A nanobody against the UPF0235 protein BHW56_01470

The target is BHW56_01470, a UPF0235 family protein from Alphaproteobacteria, and the sequence used here may represent a single domain of it.

Target sequence: MFYDTVAEGYVLRIRVTPNASKCGVSGTFSDSIGAVFLKISLISVPEKGKANQELIKYLAKTLHENKGSFSLLSGETDRCKKIFLQTAHSPETEEKLRQMEKMS

Starting nanobody: QVQLQESGGGLVQPGGSLRLSCIASGRTSSLNVMGWFRQVPGKERTFVSGIILSINYAYYVNSVKGRFTISRDRAKNTVYLQMNSLKPEDTAVYYCAAGEKYDGWDYWGQGTQVTVSS

This is the structural model for those sequences.
């Protein structure tokens, strides 16, 4: 799973591919220690603030969450990012997260 | 409004251990995250480890996973970094950092030198 359930929401592992022809989920990636990332292509060029802003916007729309509920924990300048979604646990949100993984 | 004071740095042989401490004082109730960065001369500071204070969730850069553990003592407003199996490439100045937002690092300590050398 590309996400962990935590006390106040979810921590998402995302690997971004900037400068793509379209925005969206493009599969999964496992790192050398077995951590699973959801791959997301972004249209933005690989300038730091632009790609991160597009990523948050995409996640907020896809998960039906407020952009302000997302925080970049790590990976500000890295393709592999951890994002905290601060939200109440719900079966609906978890189903959307699982469906995103199937889009790969 | 928040002050951070690191301690625990020093000289250690490869394979050794150190424990860094960071005491937070001032308006610490506004903090959501604390963590550690490190800097080698001539390079930018880089993230090492962080902890989300409200839920005690720890996270790490891949190069330190399994070797470093971040923890905290809520009563003392103190965050620790236990560094085991130290390597020469861990040599750096280590900075404690804290943020009022989960993705902002607003406050910084003065740094503590860690040197791993035989």
């Amino acid at each position: 799973m590309f996400y962990d359930t935590v006390a106040e929401g979810y921590v998402l592992r995302i690997r971004v591919t900037p400068n793509a022809s379209k925005c969206g989920v493009s599969g999964t990636f496992s790192d050398s220690i077995g951590a699973v990332f959801l791959k997301i292509s972004l249209i933005s060029v690989p300038e730091k603030g632009k790609a991160n802003q597009e990523l948050i916007k995409y996640l907020a729309k896809t998960l039906h969450e407020n952009k302000g509920s997302f925080s970049l924990l790590s990976g500000e300048t890295d393709r592999c990012k951890k994002i905290f979604l601060q939200t109440a646990h719900s079966p609906e949100t978890e189903e959307k997260l699982r469906q995103m993984e199937k889009m790969s | 409004q928040v002050q951070l004071q690191e301690s625990g740095g020093g000289l250690v042989q490869p394979g050794g251990s150190l424990r860094l401490s960071c005491i937070a004082s001032g308006r610490t109730s506004s903090l959501n995250v604390m963590g550690w960065f490190r800097q080698v001369p001539g390079k930018e500071r880089t993230f090492v480890s962080g902890i989300i204070l409200s839920i005690n969730y720890a996270y790490y850069v891949n190069s330190v996973k399994g070797r470093f553990t971040i923890s905290r003592d809520r009563a003392k407003n103190t965050v620790y970094l236990q560094m085991n199996s130290l390597k020469p490439e861990d040599t750096a100045v280590y900075y404690c950092a804290a943020g009022e937002k989960y993705d902002g690092w607003d406050y910084w300590g003065q740094g503590t030198q860690v040197t791993v050398s035989s």

The site consists mainly of strands and their adjoining loops. Target V6, V11, L73 and F84 offer hydrophobic surface, accompanied by the acidic D4 and E8, the basic K82, and the serines S71 and S74. Numbering is sequential along each chain and follows no antibody scheme.

The starting nanobody makes most of its contacts through CDR2. Its I52 lies against target L73 and F84, S54 hydrogen-bonds to target E8, and I55 covers target V6, A7, E8 and F84. Binder Y57 rests on target V6 and V11 and hydrogen-bonds to D4, while binder Y59 meets target L73, S74 and K82. From CDR3, Y102 touches target F84 and D103 touches target S71. The framework sets F47 against target S74, and K65 against target I33, close to the like charge of target K82.

All structures and binding effects here are computed rather than measured, and may be mistaken. Substitutions always refer to the nanobody, and each trial is built on and compared with the best design so far, the incumbent.

Trial 1. G104S, in CDR3, is computed to be unfavorable. The glycine has no persistent target contact, and the variant cannot be placed reliably, so contacts do not explain the result. Glycine may allow a loop conformation that serine makes less accessible.

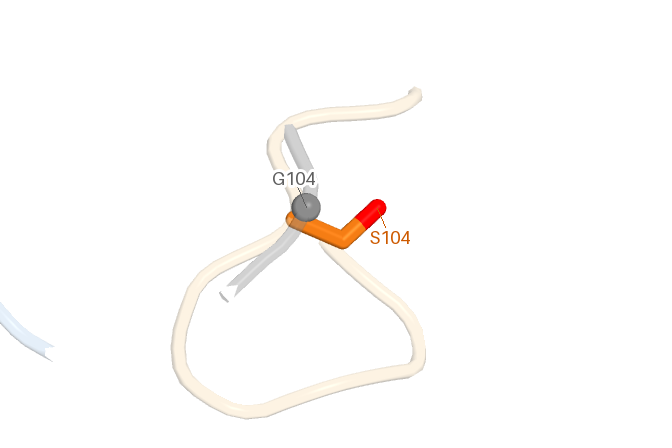
G104S is overlaid on the earlier pose, with the old side chain gray and the new one orange; target residues, blue in the close-ups, are too distant to appear here. These views use one predicted model apiece and draw its polar contacts as dashes; a bond that most other predictions lack is treated as absent in the text.

Trial 2. Y102H is predicted to destabilize the complex. The CDR3 tyrosine leans on target F84, whereas the histidine variant has no well-defined binding mode. In this background, a smaller, more polar ring may be a poorer partner for the phenylalanine.

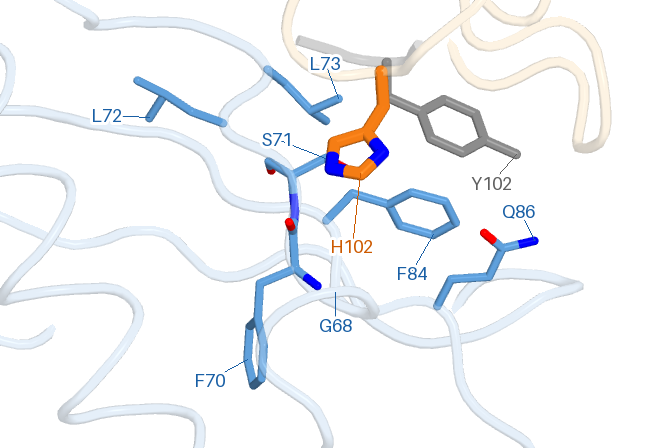
Y102H is superimposed on the earlier pose, among target residues including G68, S71, L73, F84 and Q86.

Trial 3. Y102F is computed to be about neutral, and the incumbent stays. Phenylalanine keeps the contact with target F84 and also reaches target S71 and Q86. The tyrosine hydroxyl therefore seems dispensable, with the ring supplying the useful packing.

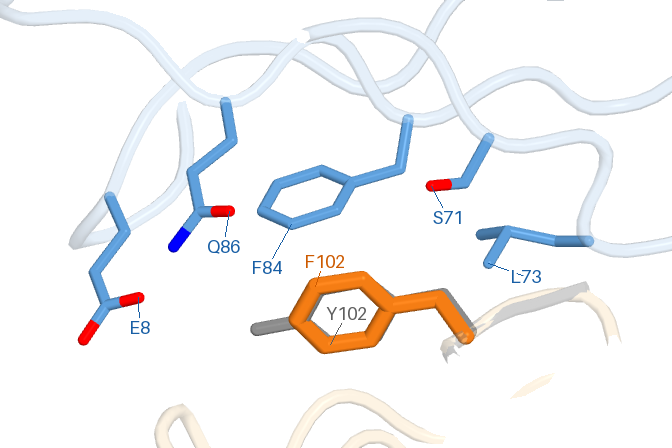
Y102F is shown with target E8, S71, L73, F84 and Q86.

Trial 4. Together, S54D and I55D in CDR2 are computed to be unfavorable. Both original residues contact target E8, and the isoleucine also covers target V6, A7 and F84. No dependable pose emerges. Two carboxylates beside a glutamate and a hydrophobic patch look poorly matched, but this trial cannot separate their effects.

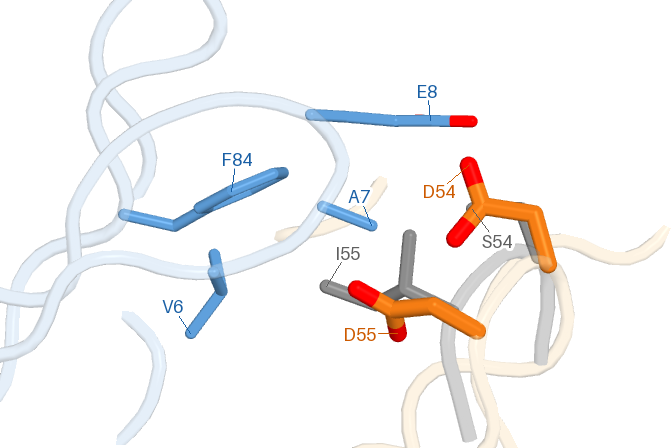
S54D and I55D are laid onto the earlier pose beside target V6, A7, E8 and F84.

Trial 5. With Y59H, the prediction is a destabilized complex. The CDR2 tyrosine spans target L73, S74 and K82, and the variant's placement is uncertain. Histidine may be too short to cover the same stretch of strand surface.

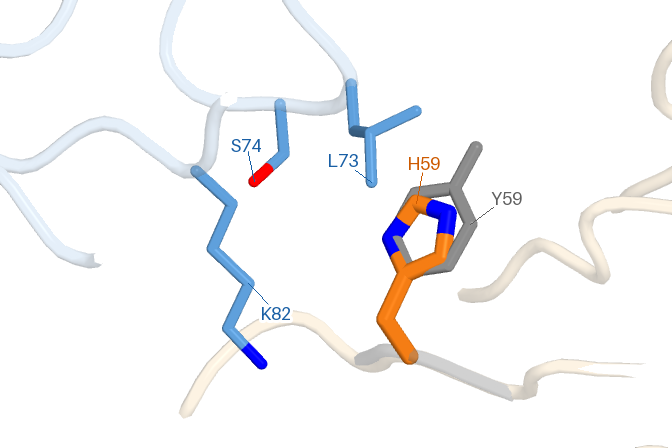
Y59H is overlaid on the earlier pose with target L73, S74 and K82.

Trial 6. The pair Y57F and D103F is predicted to destabilize the complex strongly. The first removes the hydroxyl available to bond with target D4, and the second puts a bulky ring where aspartate touched target S71. Either or both could be responsible, and there is no trustworthy pose to distinguish them.

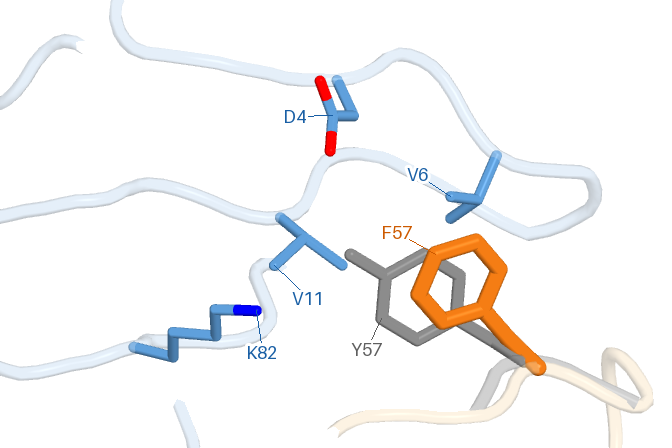
Y57F is placed on the earlier pose near target D4, V6, V11 and K82.

Trial 7. S54D alone is computed to be unfavorable. Serine can donate a hydrogen bond to target E8, while aspartate offers a like charge and no side-chain donor. Repulsion is plausible, although the variant's contacts remain unresolved.

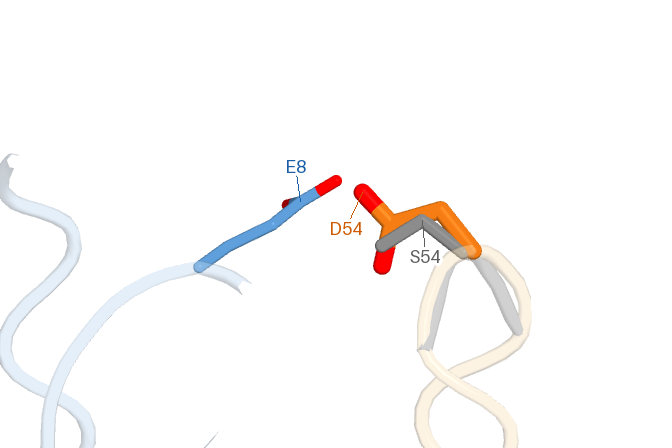
S54D is superimposed on the earlier pose next to target E8.

Trial 8. Combining I55Y with Y102S is predicted to destabilize the complex. Both original side chains touch target F84, one from CDR2 and one from CDR3. The variant has no settled orientation, and crowding at position 55, lost ring packing at 102, or both might account for the result.

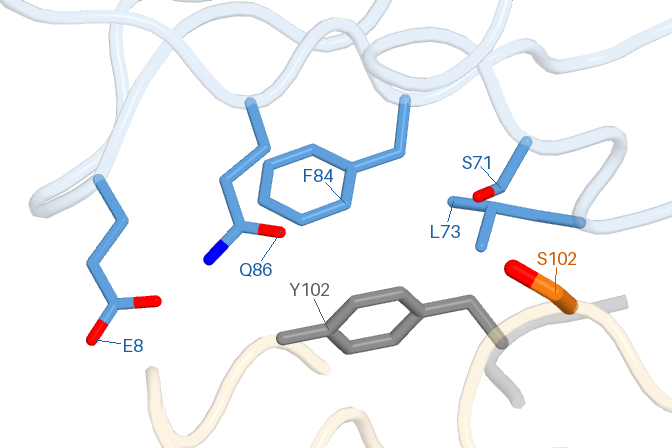
Y102S is overlaid on the earlier pose with target E8, S71, L73, F84 and Q86.

Trial 9. Y57V with D103E is computed to be unfavorable. Valine lacks both the ring that covers target V6 and V11 and a hydroxyl for target D4, while glutamate lengthens the acid beside target S71. The new contacts are uncertain, and neither substitution is tested alone.

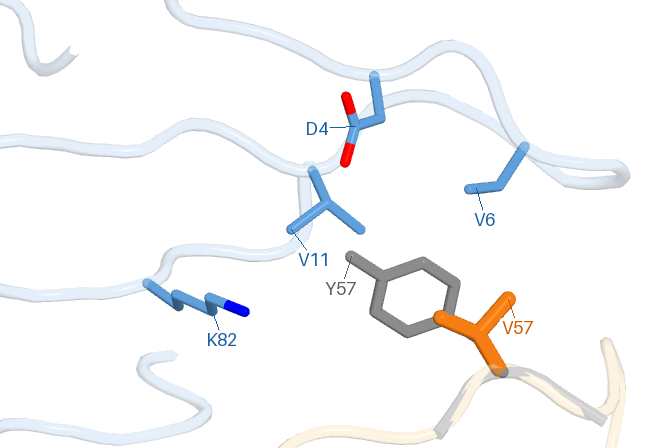
Y57V is laid onto the earlier pose beside target D4, V6, V11 and K82.

Trial 10. Y57R is predicted to destabilize the complex by a large margin. Arginine could in principle pair with target D4, but no convincing bound arrangement appears. A flexible, charged side chain probably makes a poor replacement for tyrosine over target V6 and V11.

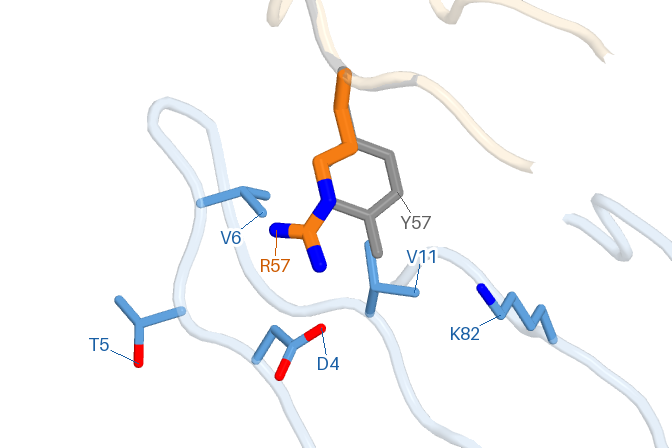
Y57R is placed on the earlier pose among target D4, T5, V6, V11 and K82.

Trial 11. The computed effect of S54A is unfavorable. Alanine removes the hydroxyl facing target E8, and the pose becomes doubtful. Since neutral alanine and charged aspartate both lose ground, repulsion cannot explain both results; loss of the serine's hydrogen bond could.

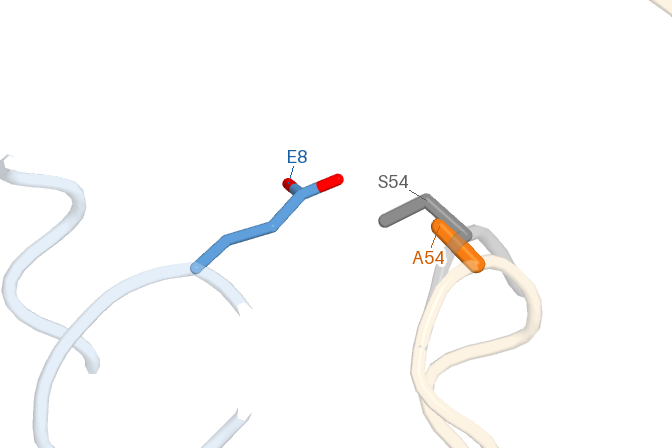
S54A is shown beside target E8.

Trial 12. V33I and Y102H together are predicted to stabilize the complex strongly, and both pass into the new incumbent. In CDR1, V33 had no lasting target contact, and I33 only grazes target L72 and L73. The pose shifts, with binder H102 lying against target G68 where the tyrosine had met F84. Binder Y59 and K101 gain hydrogen bonds to the backbone of target L73 and G68, respectively, and binder N62 settles against target I33. Binder S54 loses its bond to target E8, and binder D103 leaves target S71.

Because Y102H alone was computed to be unfavorable, V33I makes the difference when histidine is present. Its faint contacts hardly explain so large a gain, and it may act by repositioning the loops. V33I is never tried alone, so whether histidine adds anything remains open.

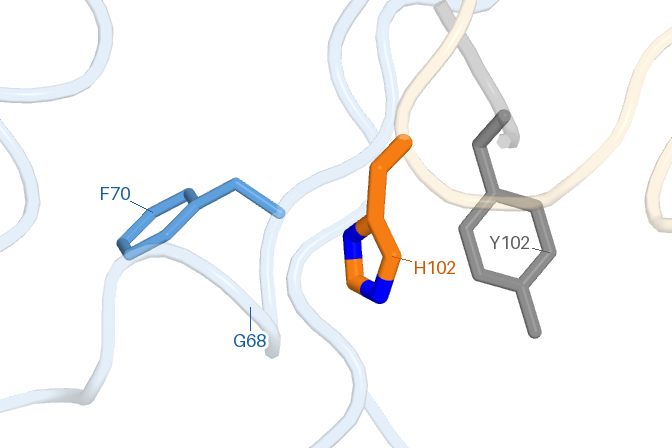
Y102H is shown with target G68 and F70, with the old binder laid onto the new pose.

Trial 13. Y57D with Y59I is computed to be highly unfavorable against the new incumbent. Binder Y57 was covering target V6 and V11, and binder Y59 was touching target L73 and K82 while bonding to the L73 backbone. The variant cannot be positioned with confidence. Losing both rings and placing an acid near target D4 could each contribute.

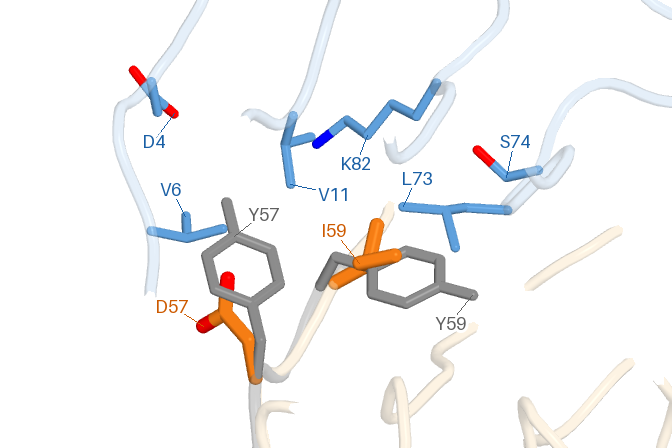
Y57D and Y59I are overlaid on the earlier pose with target D4, V6, V11, L73, S74 and K82.

Trial 14. For I55V with D103S, a large destabilization is predicted. Valine shortens the side chain fitted against target V6, A7, E8 and F84, while binder D103 by now has no regular target contact. Lost packing is a tempting explanation, but the pose is unreliable and an effect of D103S on CDR3 shape cannot be excluded.

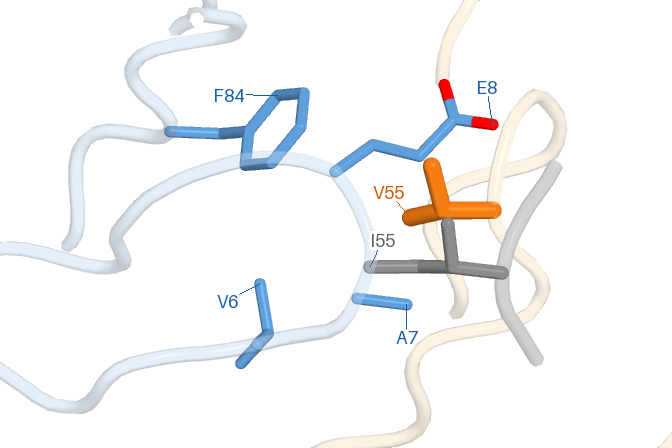
I55V is shown against target V6, A7, E8 and F84.

Trial 15. I52V and Y57V are jointly computed to be very unfavorable. Both shrink CDR2 side chains, the first over target L73 and F84 and the second over target V6 and V11. No clear binding mode results. The valines are hydrophobic but may lack the necessary reach, and their separate costs are unknown.

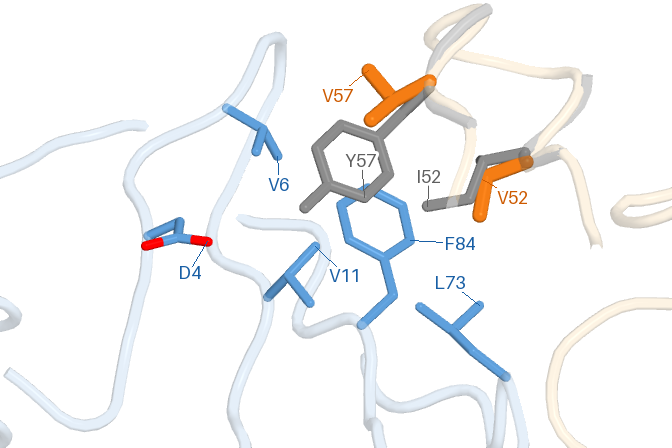
I52V and Y57V are superimposed on the earlier pose with target D4, V6, V11, L73 and F84.

Trial 16. Y57H is predicted to destabilize the complex greatly. Histidine retains a ring, but a smaller and more polar one than the tyrosine lying on target V6 and V11. Its contacts cannot be assigned, though the result agrees with Y57R in suggesting a preference for tyrosine's size and chemistry.

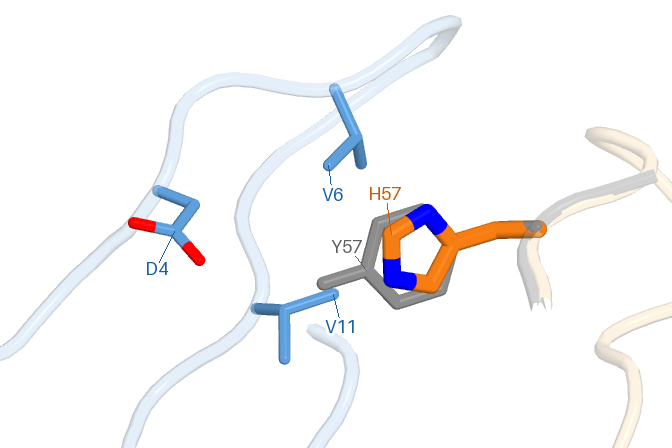
Y57H is laid onto the earlier pose near target D4, V6 and V11.

Trial 17. Y59F is computed to be strongly unfavorable. Phenylalanine keeps the ring that meets target L73 and K82 but has no hydroxyl to offer the L73 backbone. The variant's pose is uncertain, yet so small a chemical change points to that bond as an anchor. Together with Y59H, it suggests that both reach and a polar tip matter.

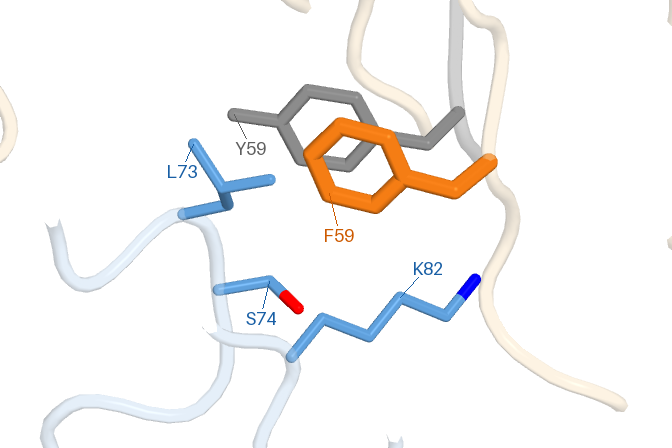
Y59F is shown with target L73, S74 and K82.

Trial 18. I55L is predicted to destabilize the complex severely. Leucine matches isoleucine in size and is similarly hydrophobic, but the variant finds no secure placement. The surface formed by target V6, A7, E8 and F84, or the CDR2 loop itself, may depend on isoleucine's particular shape.

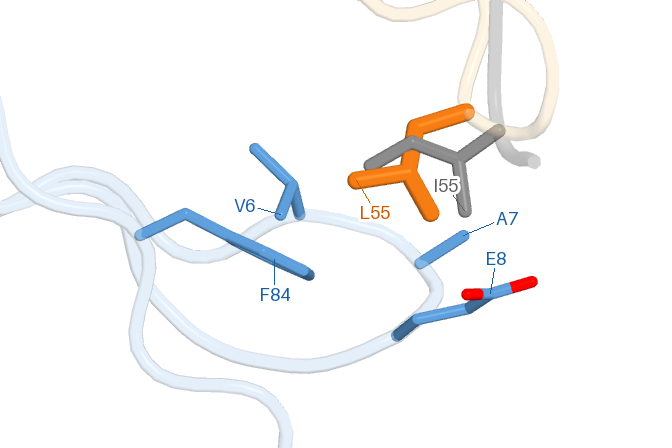
I55L is shown beside target V6, A7, E8 and F84.

Trial 19. D106S, in CDR3, is computed to be favorable and joins the incumbent. Neither aspartate nor serine keeps a consistent contact with the target, so direct contacts do not explain the gain. Removing the charge might alter the loop's conformation or ease longer-range repulsion from the target's acidic residues.

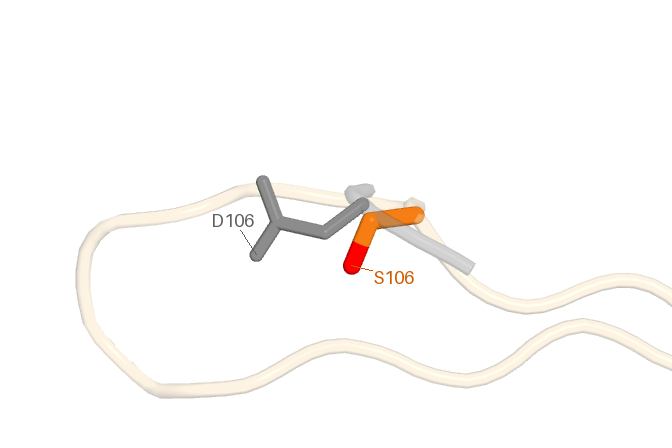
D106S is shown with no target residue near enough to be drawn.

The best design overall is that of trial 19, carrying V33I, Y102H and D106S. It is predicted to form a far more stable complex than the starting nanobody, and its interface is modelled with confidence.

Final nanobody: QVQLQESGGGLVQPGGSLRLSCIASGRTSSLNIMGWFRQVPGKERTFVSGIILSINYAYYVNSVKGRFTISRDRAKNTVYLQMNSLKPEDTAVYYCAAGEKHDGWSYWGQGTQVTVSS

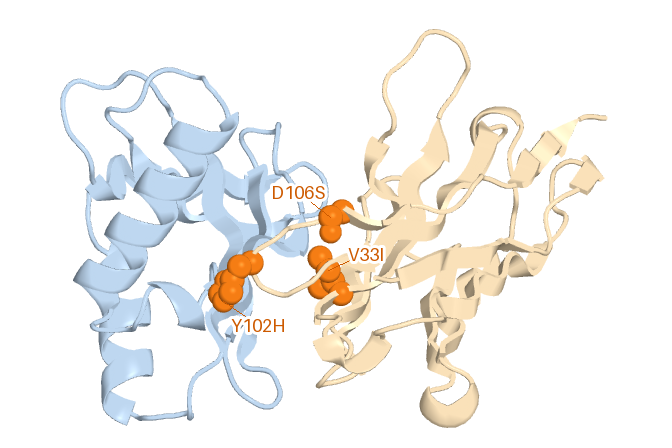
The whole final complex is shown with the target pale blue, the binder pale orange, and the side chains that differ from the start as orange spheres.

For this target, the predictions favor a closely fitted hydrophobic and aromatic CDR2. Binder I52 covers target L73 and F84, and binder I55 fits against target V6, A7, E8 and F84. Tyrosine is preferred at 57, where it lies over target V6 and V11 and, in the final model, bonds to D4. It is also preferred at 59, where its hydroxyl appears to secure the target L73 backbone. Single substitutions support the choices at 55, 57 and 59, whereas 52 is changed only in a pair.

Around that core, the favored design places hydrogen-bonding side chains. Binder K101 bonds to target Q86 and the G68 backbone, binder W105 to target E76 and the L73 backbone, and binder N62 to target D31. Framework F47 and K65 keep their contacts with target S74 and I33, respectively. Histidine at binder 102 is favored only alongside isoleucine at 33, and serine is preferred to aspartate at 106.

The predictions argue against replacing either of these CDR2 tyrosines, or rebranching I55, even when the substitution looks conservative. In the starting background they also disfavor aspartate or alanine at binder 54 and serine at 104. What they favor is preserving the shape of the CDR2 core while adjusting CDR1 and CDR3 at its margins.